# A nanobody against a DUF1840 protein

The target was a DUF1840 domain-containing protein from Betaproteobacteria, possibly a single domain of it.

Target sequence: MAALVHFESRIGNLIMFRHHATQLLKIMGLSGEVPSAILPDEISVALSRAREHPSLKDSLKDENKPTNNDNNIDLNTRAKPLFDLLERAKSRNCEVMWR

Starting nanobody: QVQLVESGGGSVQAGGSLRLSCAASGTTLSTYVVGWFRQAPGKEREGVAALMSLFGETYYADSVKGRFTVSLDNAKNTVYLQMNSLKPEDTALYYCAAQSVFYDSSDYTGDYRYWGQGTQVTVSA

Folding the sequences together gives this model.
């Protein structure tokens, strides 16, 4: 069962695999529950928590950044579309919801 | 308009292998999630594998992990399902399905927008 999570906002939509979405939400300090939402006022703190999270800070130690393992795709690369959506939502004062 | 066409189904003995293809027209699959689903007679349709090429991510149901591999050939705009070590329990009609990762809210919002017609896989003991 490849469960998909739909992140939706007035400024754009994005689909991720549930395990990927849940991982990123928890890195941002959120519960990872589906469905849920983040208000624009909460986005800055969530992104700050993600930037400080060890999983993302370690991506900068990457002479080995490209991996040939299909299970070791760089987390920063996988997170960027969601973080971009959140940055746009913050700048446009829009909430983001996921289901 | 997006169309998906499956091929590669057939009959094989247990332990054998088959490679299914899902060829797309009307779009490029590189920014889509593509899922493989199967349905045996009298059973609910179940997801067996999925690929989100944009993120380099795959998913496999527990029943097929280590035996099935999903991949995308961008040049042919085709997703493959390589099925190894086949079991009679894998007998089913197999479908591919696709959804754009960055879909428009004014469109259908289901998990998978486009579906192929299916290709039959039969595994005999």
């Amino acid at each position: 069962m490849a469960a998909l999570v739909h992140f939706e906002s007035r400024i754009g939509n994005l689909i991720m695999f549930r395990h990927h979405a849940t991982q990123l939400l928890k890195i941002m300090g959120l519960s990872g529950e589906v469905p849920s939402a983040i208000l624009p006022d909460e986005i800055s703190v969530a992104l700050s928590r993600a930037r400080e999270h060890p999983s993302l800070k370690d991506s900068l130690k990457d002479e080995n950044k490209p991996t040939n393992n299909d299970n070791n795709i760089d987390l920063n690369t996988r997170a960027k579309p969601l973080f971009d959506l959140l940055e746009r939502a913050k700048s446009r004062n829009c909430e983001v919801m996921w289901r | 308009q997006v169309q998906l066409v499956e091929s590669g189904g057939g009959s094989v003995q247990a332990g054998g292998s088959l490679r299914l293809s899902c060829a797309a027209s009307g779009t490029t699959l590189s920014t889509y999630v593509v899922g493989w689903f199967r349905q045996a007679p009298g059973k609910e349709r179940e997801g067996v594998a999925a690929l989100m090429s944009l993120f380099g991510e795959t998913y496999y149901a527990d029943s097929v992990k280590g035996r099935f591999t999903v991949s995308l050939d961008n040049a042919k705009n085709t997703v493959y399902l390589q099925m190894n070590s086949l079991k009679p329990e894998d007998t089913a009609l197999y479908y591919c399905a696709a959804q754009s990762v960055f879909y428009d809210s004014s469109d259908y919002t289901g998990d998978y927008r486009y579906w192929g017609q299916g290709t039959q896989v039969t595994v005999s003991a």

Structures and effects on binding were all computed, not measured. Residues are numbered sequentially along each chain, not by an antibody scheme.

The starting design lay across the target's strands, where CDR3 Val101 formed a backbone hydrogen bond with target Ile15. The binder's Val33, Ala50 and Met52 gathered around target Phe17, and its Tyr103 hydrogen-bonded to target His6 and Glu8. CDR2 reached the neighbouring helices, with Glu57 forming a salt bridge to target Arg78. Each mutant was built on the current lead, initially this design, and compared with it.

## 1. Met52Ala/Phe102Tyr

This mutant was predicted to bind more tightly. Met52 had covered target Ile15, Met16 and Phe17, whereas alanine touched only Phe17. Tyr102 kept target Leu14 but gave up Pro81. Meanwhile the binder's Phe55 gained target Met16, and Glu57 hydrogen-bonded to target His19. Removing bulk may have let CDR2 settle better, although neither edit was tested alone. Both were carried forward in the new current lead.

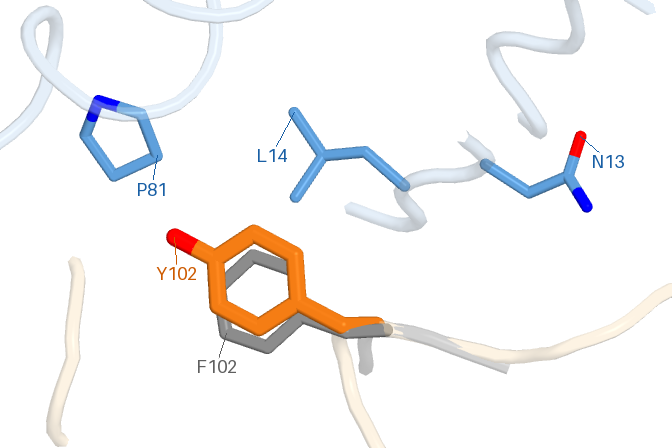
Phe102Tyr near target Asn13, Leu14 and Pro81, with the old side chain gray, the new one orange and target residues blue. In every panel, a dashed line is a polar contact in that particular model; the text follows the consensus of the predictions, so the two can differ.

## 2. Phe55Trp/Tyr112Val

The pair scored far below the current lead, and no reliable binding pose emerged. Phe55 had rested against target Met16, His20 and Pro81, and Tyr112 against target Leu4. A larger ring could crowd the first site, while valine might fall short of the second.

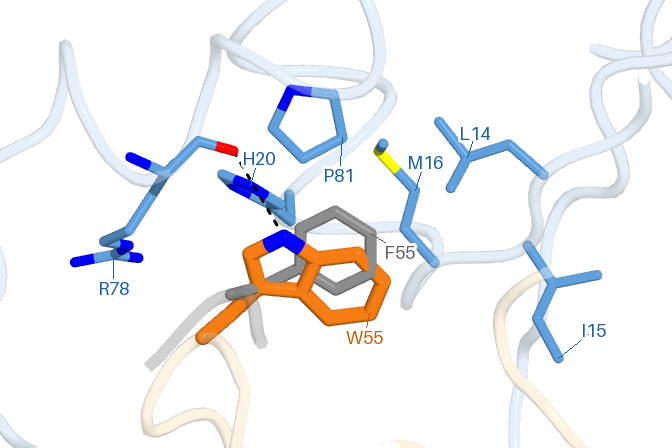
Phe55Trp with target Met16, His20 and Pro81.

## 3. Val33Pro/Tyr59Lys

These edits were predicted to weaken binding greatly, leaving the nanobody's placement uncertain. Val33 and Tyr59 had both touched target Phe17, with Tyr59 also covering the target's N-terminus. Proline removes a backbone hydrogen-bond donor and lysine replaces a ring with a charged chain, so either could have disrupted this largely nonpolar patch.

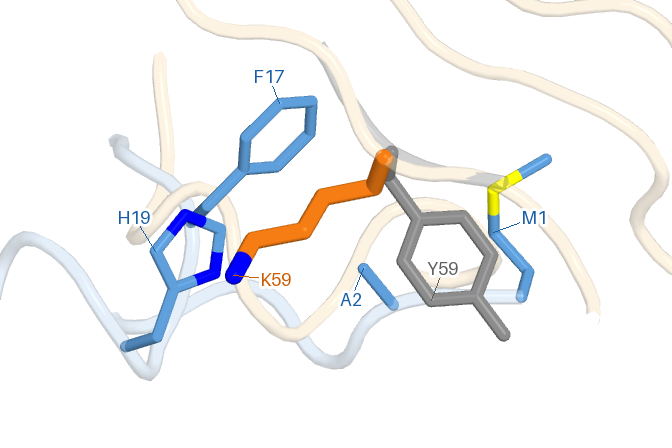
Tyr59Lys, laid onto the earlier design's pose, near target Met1, Ala2 and Phe17.

## 4. Val33Asp/Ser100Asp

Affinity was expected to fall sharply, and the complex could not be modelled with confidence. Val33 had contacted target Leu4, Ile15 and Phe17, while Ser100 only grazed Ile15. Carboxylates beside these hydrophobic residues would probably shed water without finding a compensating partner.

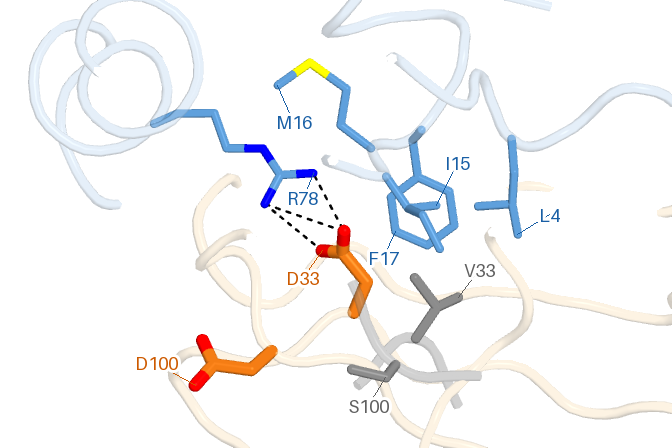
Val33Asp/Ser100Asp near target Leu4, Ile15 and Phe17.

## 5. Glu57Asn/Tyr59Pro

This combination was predicted to destabilize the complex severely, and it yielded no dependable pose. Glu57 had supplied the salt bridge to target Arg78 and the hydrogen bond to His19. Asparagine is shorter and uncharged, while proline could distort the binder's strand as well as removing Tyr59's ring from target Phe17.

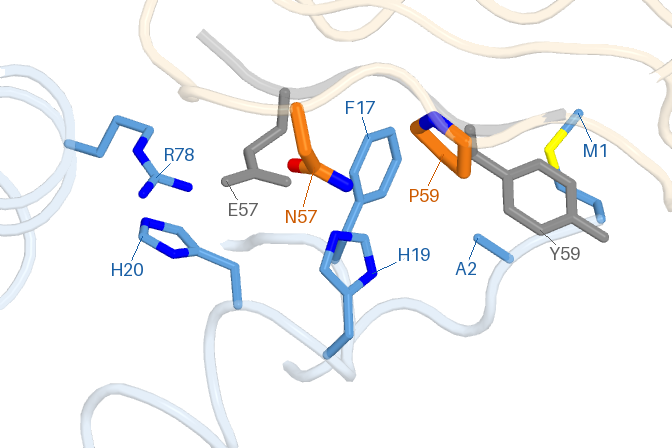
Glu57Asn/Tyr59Pro, laid onto the earlier design's pose, near target Phe17, His19 and Arg78.

## 6. Phe55Gln/Tyr108His

The mutant scored about level with the current lead, which was retained. Gln55 lost target His20 and Pro81 but kept Met16 and hydrogen-bonded to the Ile15 backbone. His108 did not maintain tyrosine's packing and hydrogen bond with target His6, while the binder's Asp111 gained target Leu4. The new contacts may have offset the losses.

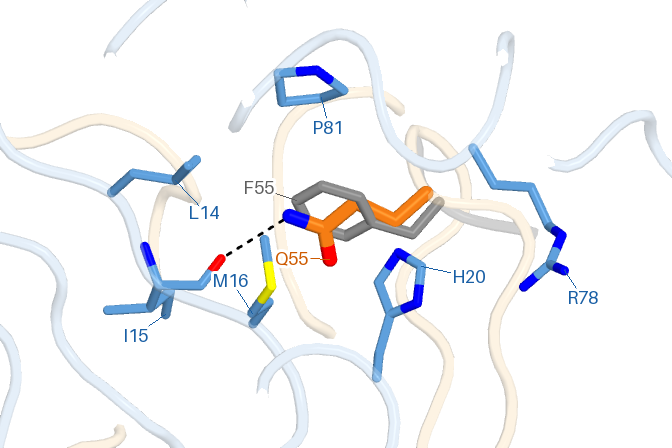
Phe55Gln with target Ile15, Met16, His20 and Pro81.

## 7. Tyr102Leu/Tyr103Lys

Much weaker binding was predicted, with no convincing arrangement of the two proteins. Both tyrosines had touched target Leu14, and Tyr103 had also lain over Asn13 and Ile15 while hydrogen-bonding to Glu8. Lysine could in principle pair with that glutamate, but it lacks a flat surface to lay across the strand.

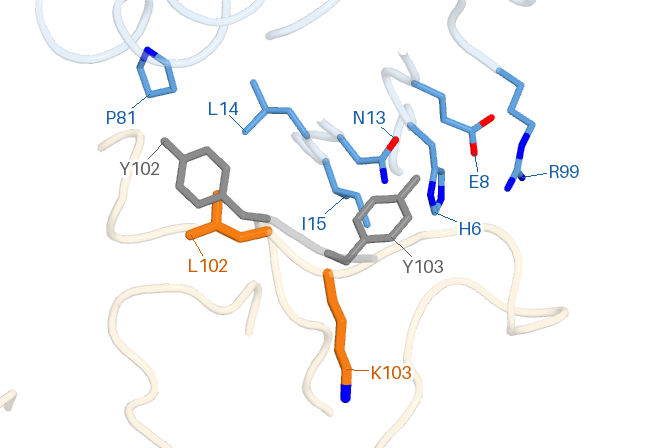
Tyr102Leu/Tyr103Lys near target Glu8, Asn13, Leu14 and Ile15.

## 8. Ala52Val/Tyr103Val

These edits were expected to reduce affinity drastically, and the binding mode was unresolved. Ala52 had sat against target Phe17, where a branched side chain might be cramped. Valine at binder position 103 could neither hydrogen-bond to target Glu8 nor match the ring's reach.

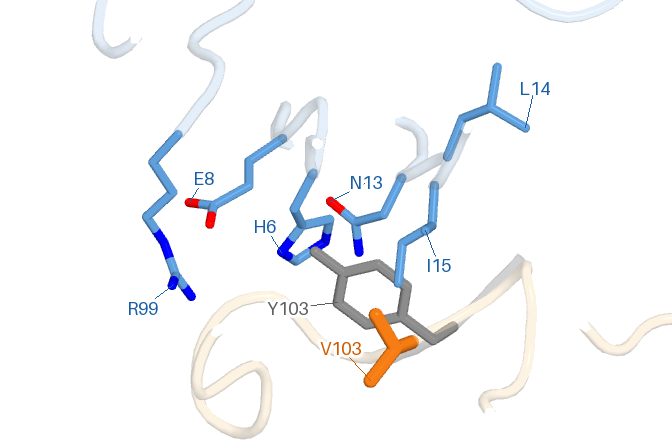
Tyr103Val near target His6, Glu8, Asn13 and Ile15.

## 9. Phe55Trp/Thr58Trp

The double tryptophan mutant was predicted to bind more weakly. Trp55 lost phenylalanine's packing and merely brushed target Leu14, Ile15 and Ile73. Trp58 exchanged threonine's marginal contacts for equally faint ones with target Asn71 and Asn72. The binder also lost the Glu57 bond to target His19 and the Tyr59 contact with Phe17, suggesting that the added bulk unseated CDR2.

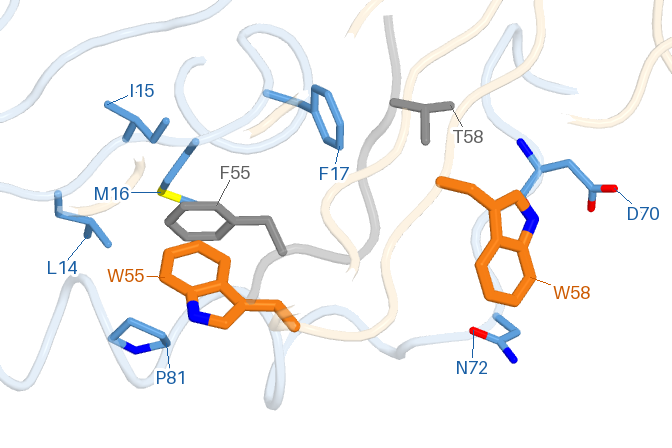
Phe55Trp/Thr58Trp with target Leu14, Ile15, Asn72 and Pro81.

## 10. Tyr103Phe/Tyr112Lys

This mutant scored far below the current lead. Phe103 retained the packing along the target strand and the backbone bond to Asn13, but had no hydroxyl for Glu8. Lys112 let go of target Leu4, and the binder's Tyr108 lost target His6. Keeping a ring at position 103 was not enough here, though the cost could have come from either edit.

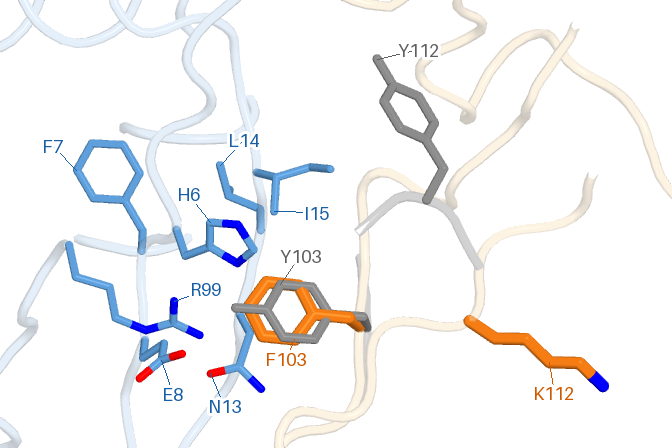
Tyr103Phe/Tyr112Lys with target His6, Glu8, Asn13 and Ile15.

## 11. Ser53Glu/Tyr112Phe

The two edits were predicted to strengthen binding. Ser53 had made no steady contact, and Glu53 only skimmed target Ile73. Phe112 packed against target Leu4 as tyrosine had, and the binder's Tyr59 shifted from target Ala2 to Ala3. Phenylalanine suits a leucine neighbour, but such small differences do not explain the gain. This mutant became the current lead, carrying both edits forward.

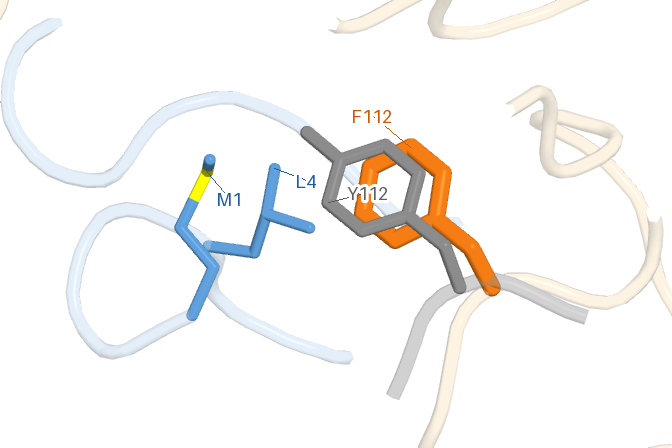
Tyr112Phe beside target Met1 and Leu4.

## 12. Phe55Tyr/Tyr103Lys

A large loss of affinity was predicted. Tyr55 preserved phenylalanine's contacts and added a hydrogen bond to the backbone of target Ile15. Lys103, however, hardly reached target Asn13, abandoning the packing from His6 to Ile15 and the bond to Glu8. As in mutant 7, losing this tyrosine was a likely cause.

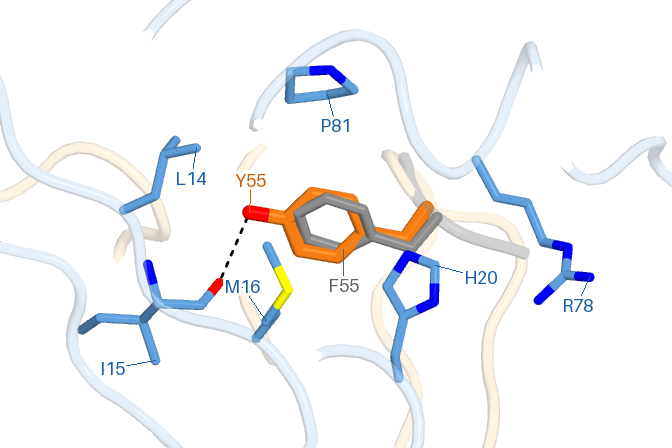
Phe55Tyr with target Ile15, Met16, His20 and Pro81.

## 13. Phe55Arg/Gly56Phe

The pair was predicted to destabilize the complex greatly, and no trustworthy pose was found. Gly56 had lain at the fringe of target Ile73 and Arg78. Replacing it could strain the CDR2 turn, while arginine in place of Phe55 would bring positive charge near target Arg78.

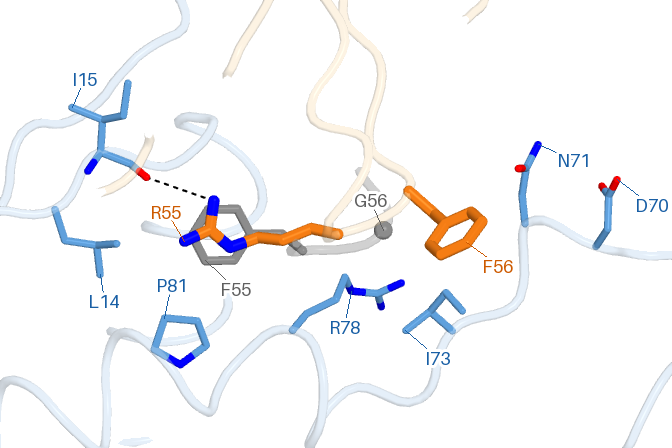
Phe55Arg/Gly56Phe near target Ile73, Arg78 and Pro81.

## 14. Leu54Phe/Tyr108Glu

This mutant scored below the current lead. Phe54 touched target Pro81 just as leucine had. Glu108 lost tyrosine's hold on target His6, although the binder's Tyr103 and Asp111 formed hydrogen bonds to that histidine. Mutant 6 had given up the same tyrosine without a net penalty, so the added charge or the larger residue 54 may have mattered.

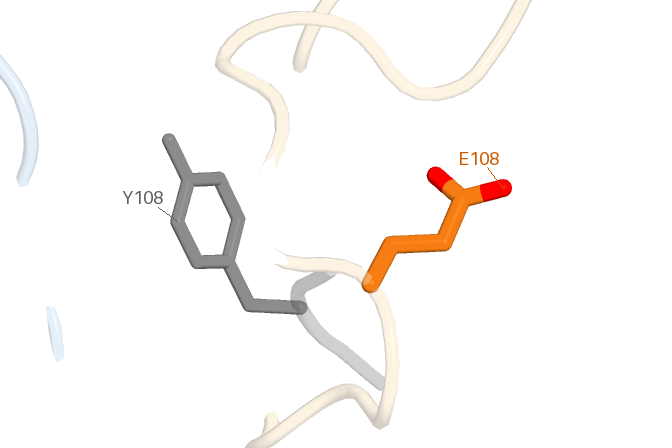
Tyr108Glu, with the old binder laid onto the new pose and no target residue close enough to be drawn.

## 15. Phe55Trp/Tyr59Arg

The mutant was predicted to bind far more weakly. Trp55 packed against target Ile15, Met16, His20 and Arg78, but both it and the binder's Leu54 lost Pro81. Arg59 kept target Phe17 and hydrogen-bonded to His19 while releasing Met1 and Ala3. The new contacts apparently could not make up for that lost nonpolar packing.

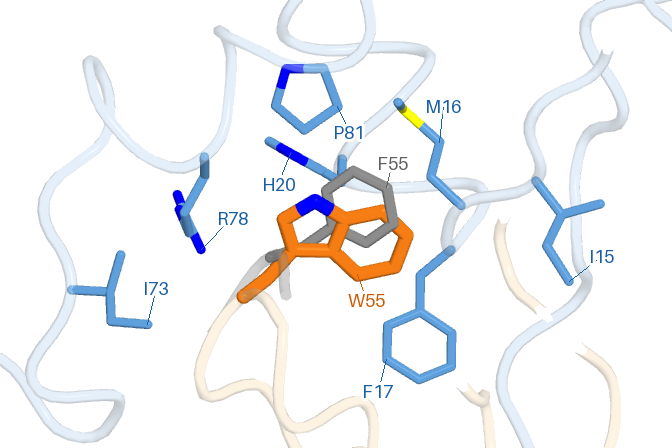
Phe55Trp with target Ile15, Met16, His20 and Arg78.

## 16. Phe55Asp/Tyr59Ile

Affinity was expected to stay about the same, and the current lead was kept. Asp55 left target Pro81 but stayed against Met16 and His20, hydrogen-bonding to the Phe17 backbone and, through its own backbone, to Arg78. Ile59 preserved the contacts with target Met1 and Phe17, and the binder's Tyr102 picked up Pro81. As with Gln55, a bond to the target backbone may have compensated for the missing ring.

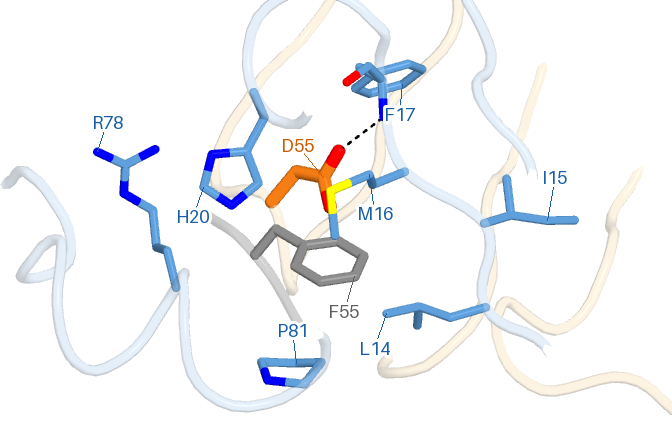
Phe55Asp with target Met16, Phe17, His20 and Arg78.

## 17. Ala50Arg/Glu57Arg

These edits were predicted to weaken binding severely, and the nanobody found no well-defined position. Ala50 had fitted against target Phe17, probably with little room for arginine. Reversing the charge of Glu57 would also replace attraction to target Arg78 with repulsion.

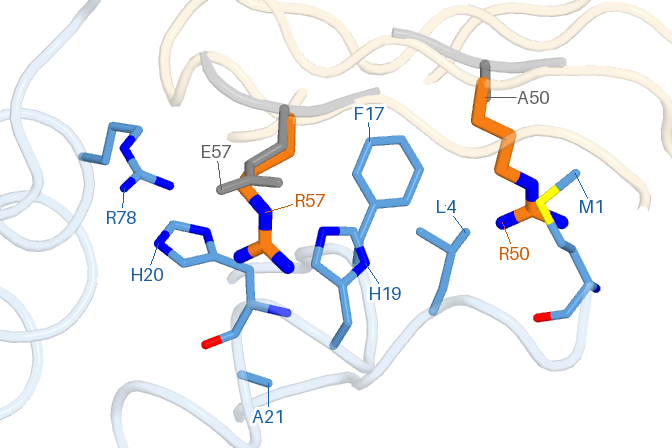
Ala50Arg/Glu57Arg, laid onto the earlier design's pose, near target Phe17, His19 and Arg78.

## 18. Val33Ala/Glu57His

The combination scored far below the current lead. Ala33 still reached target Phe17 but no longer Ile15. His57 remained against target Phe17 and hydrogen-bonded to His20, yet lost the Arg78 salt bridge and the His19 bond. Thinner packing and the missing charge pair were both plausible causes.

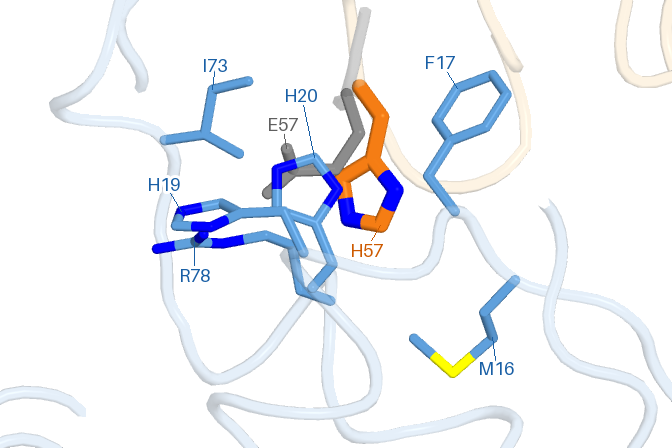
Glu57His with target Phe17, His19, His20 and Arg78.

## 19. Leu54Val/Phe55Leu

The edits were expected to reduce affinity greatly. Val54 no longer reached target Pro81, and Leu55 kept Met16 and Pro81 but lost His20. CDR3 also gave up contacts with target His6, Asn13 and Leu14. Unlike Gln55 or Asp55, leucine offered no side-chain hydrogen bond in exchange for the ring, which may account for part of the loss.

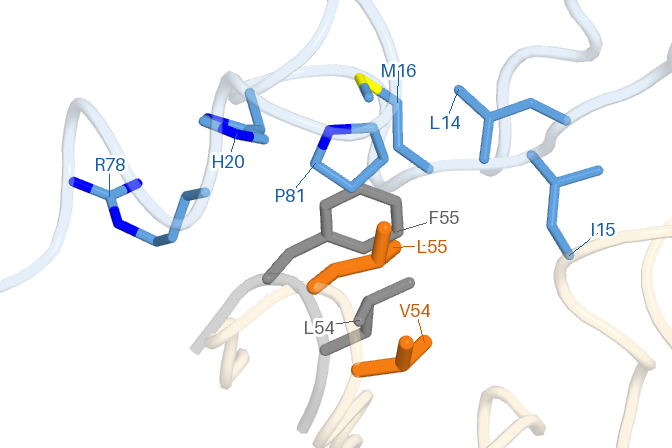
Leu54Val/Phe55Leu with target Met16, His20 and Pro81.

## What the target wants

The best design was mutant 11, carrying Met52Ala/Ser53Glu/Phe102Tyr/Tyr112Phe. It was predicted to bind far more tightly than the starting nanobody, with moderate confidence in the modelled interface.

Final nanobody: QVQLVESGGGSVQAGGSLRLSCAASGTTLSTYVVGWFRQAPGKEREGVAALAELFGETYYADSVKGRFTVSLDNAKNTVYLQMNSLKPEDTALYYCAAQSVYYDSSDYTGDFRYWGQGTQVTVSA

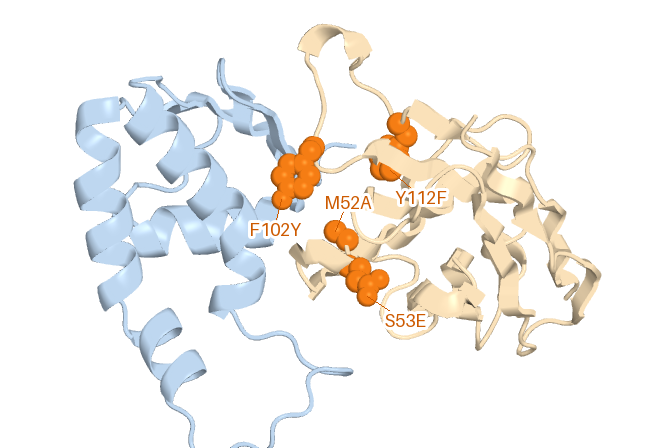
The final complex, with the target pale blue, the binder pale orange and side chains that differ from the start as orange spheres.

Because edits came in pairs, preferences at single positions remained inferences. The predictions favored compact nonpolar residues around target Phe17, namely Val33, Ala50 and Ala52, with tyrosine or isoleucine at binder position 59. They favored an acidic Glu57 facing target Arg78 and His19. In CDR3 they favored Val101's backbone pairing with target Ile15, Tyr102 against Leu14, Tyr103 spanning the strands and bonding to Glu8, and an aromatic residue 112, best seen as phenylalanine, against Leu4.

Binder position 55 accommodated phenylalanine, or a glutamine or aspartate that bonded to the target backbone. The predictions disfavored mutants with tryptophan there, charged residues at 33 or 50, proline at 33 or 59, a basic residue at 59, or any tested replacement of Glu57 or Tyr103.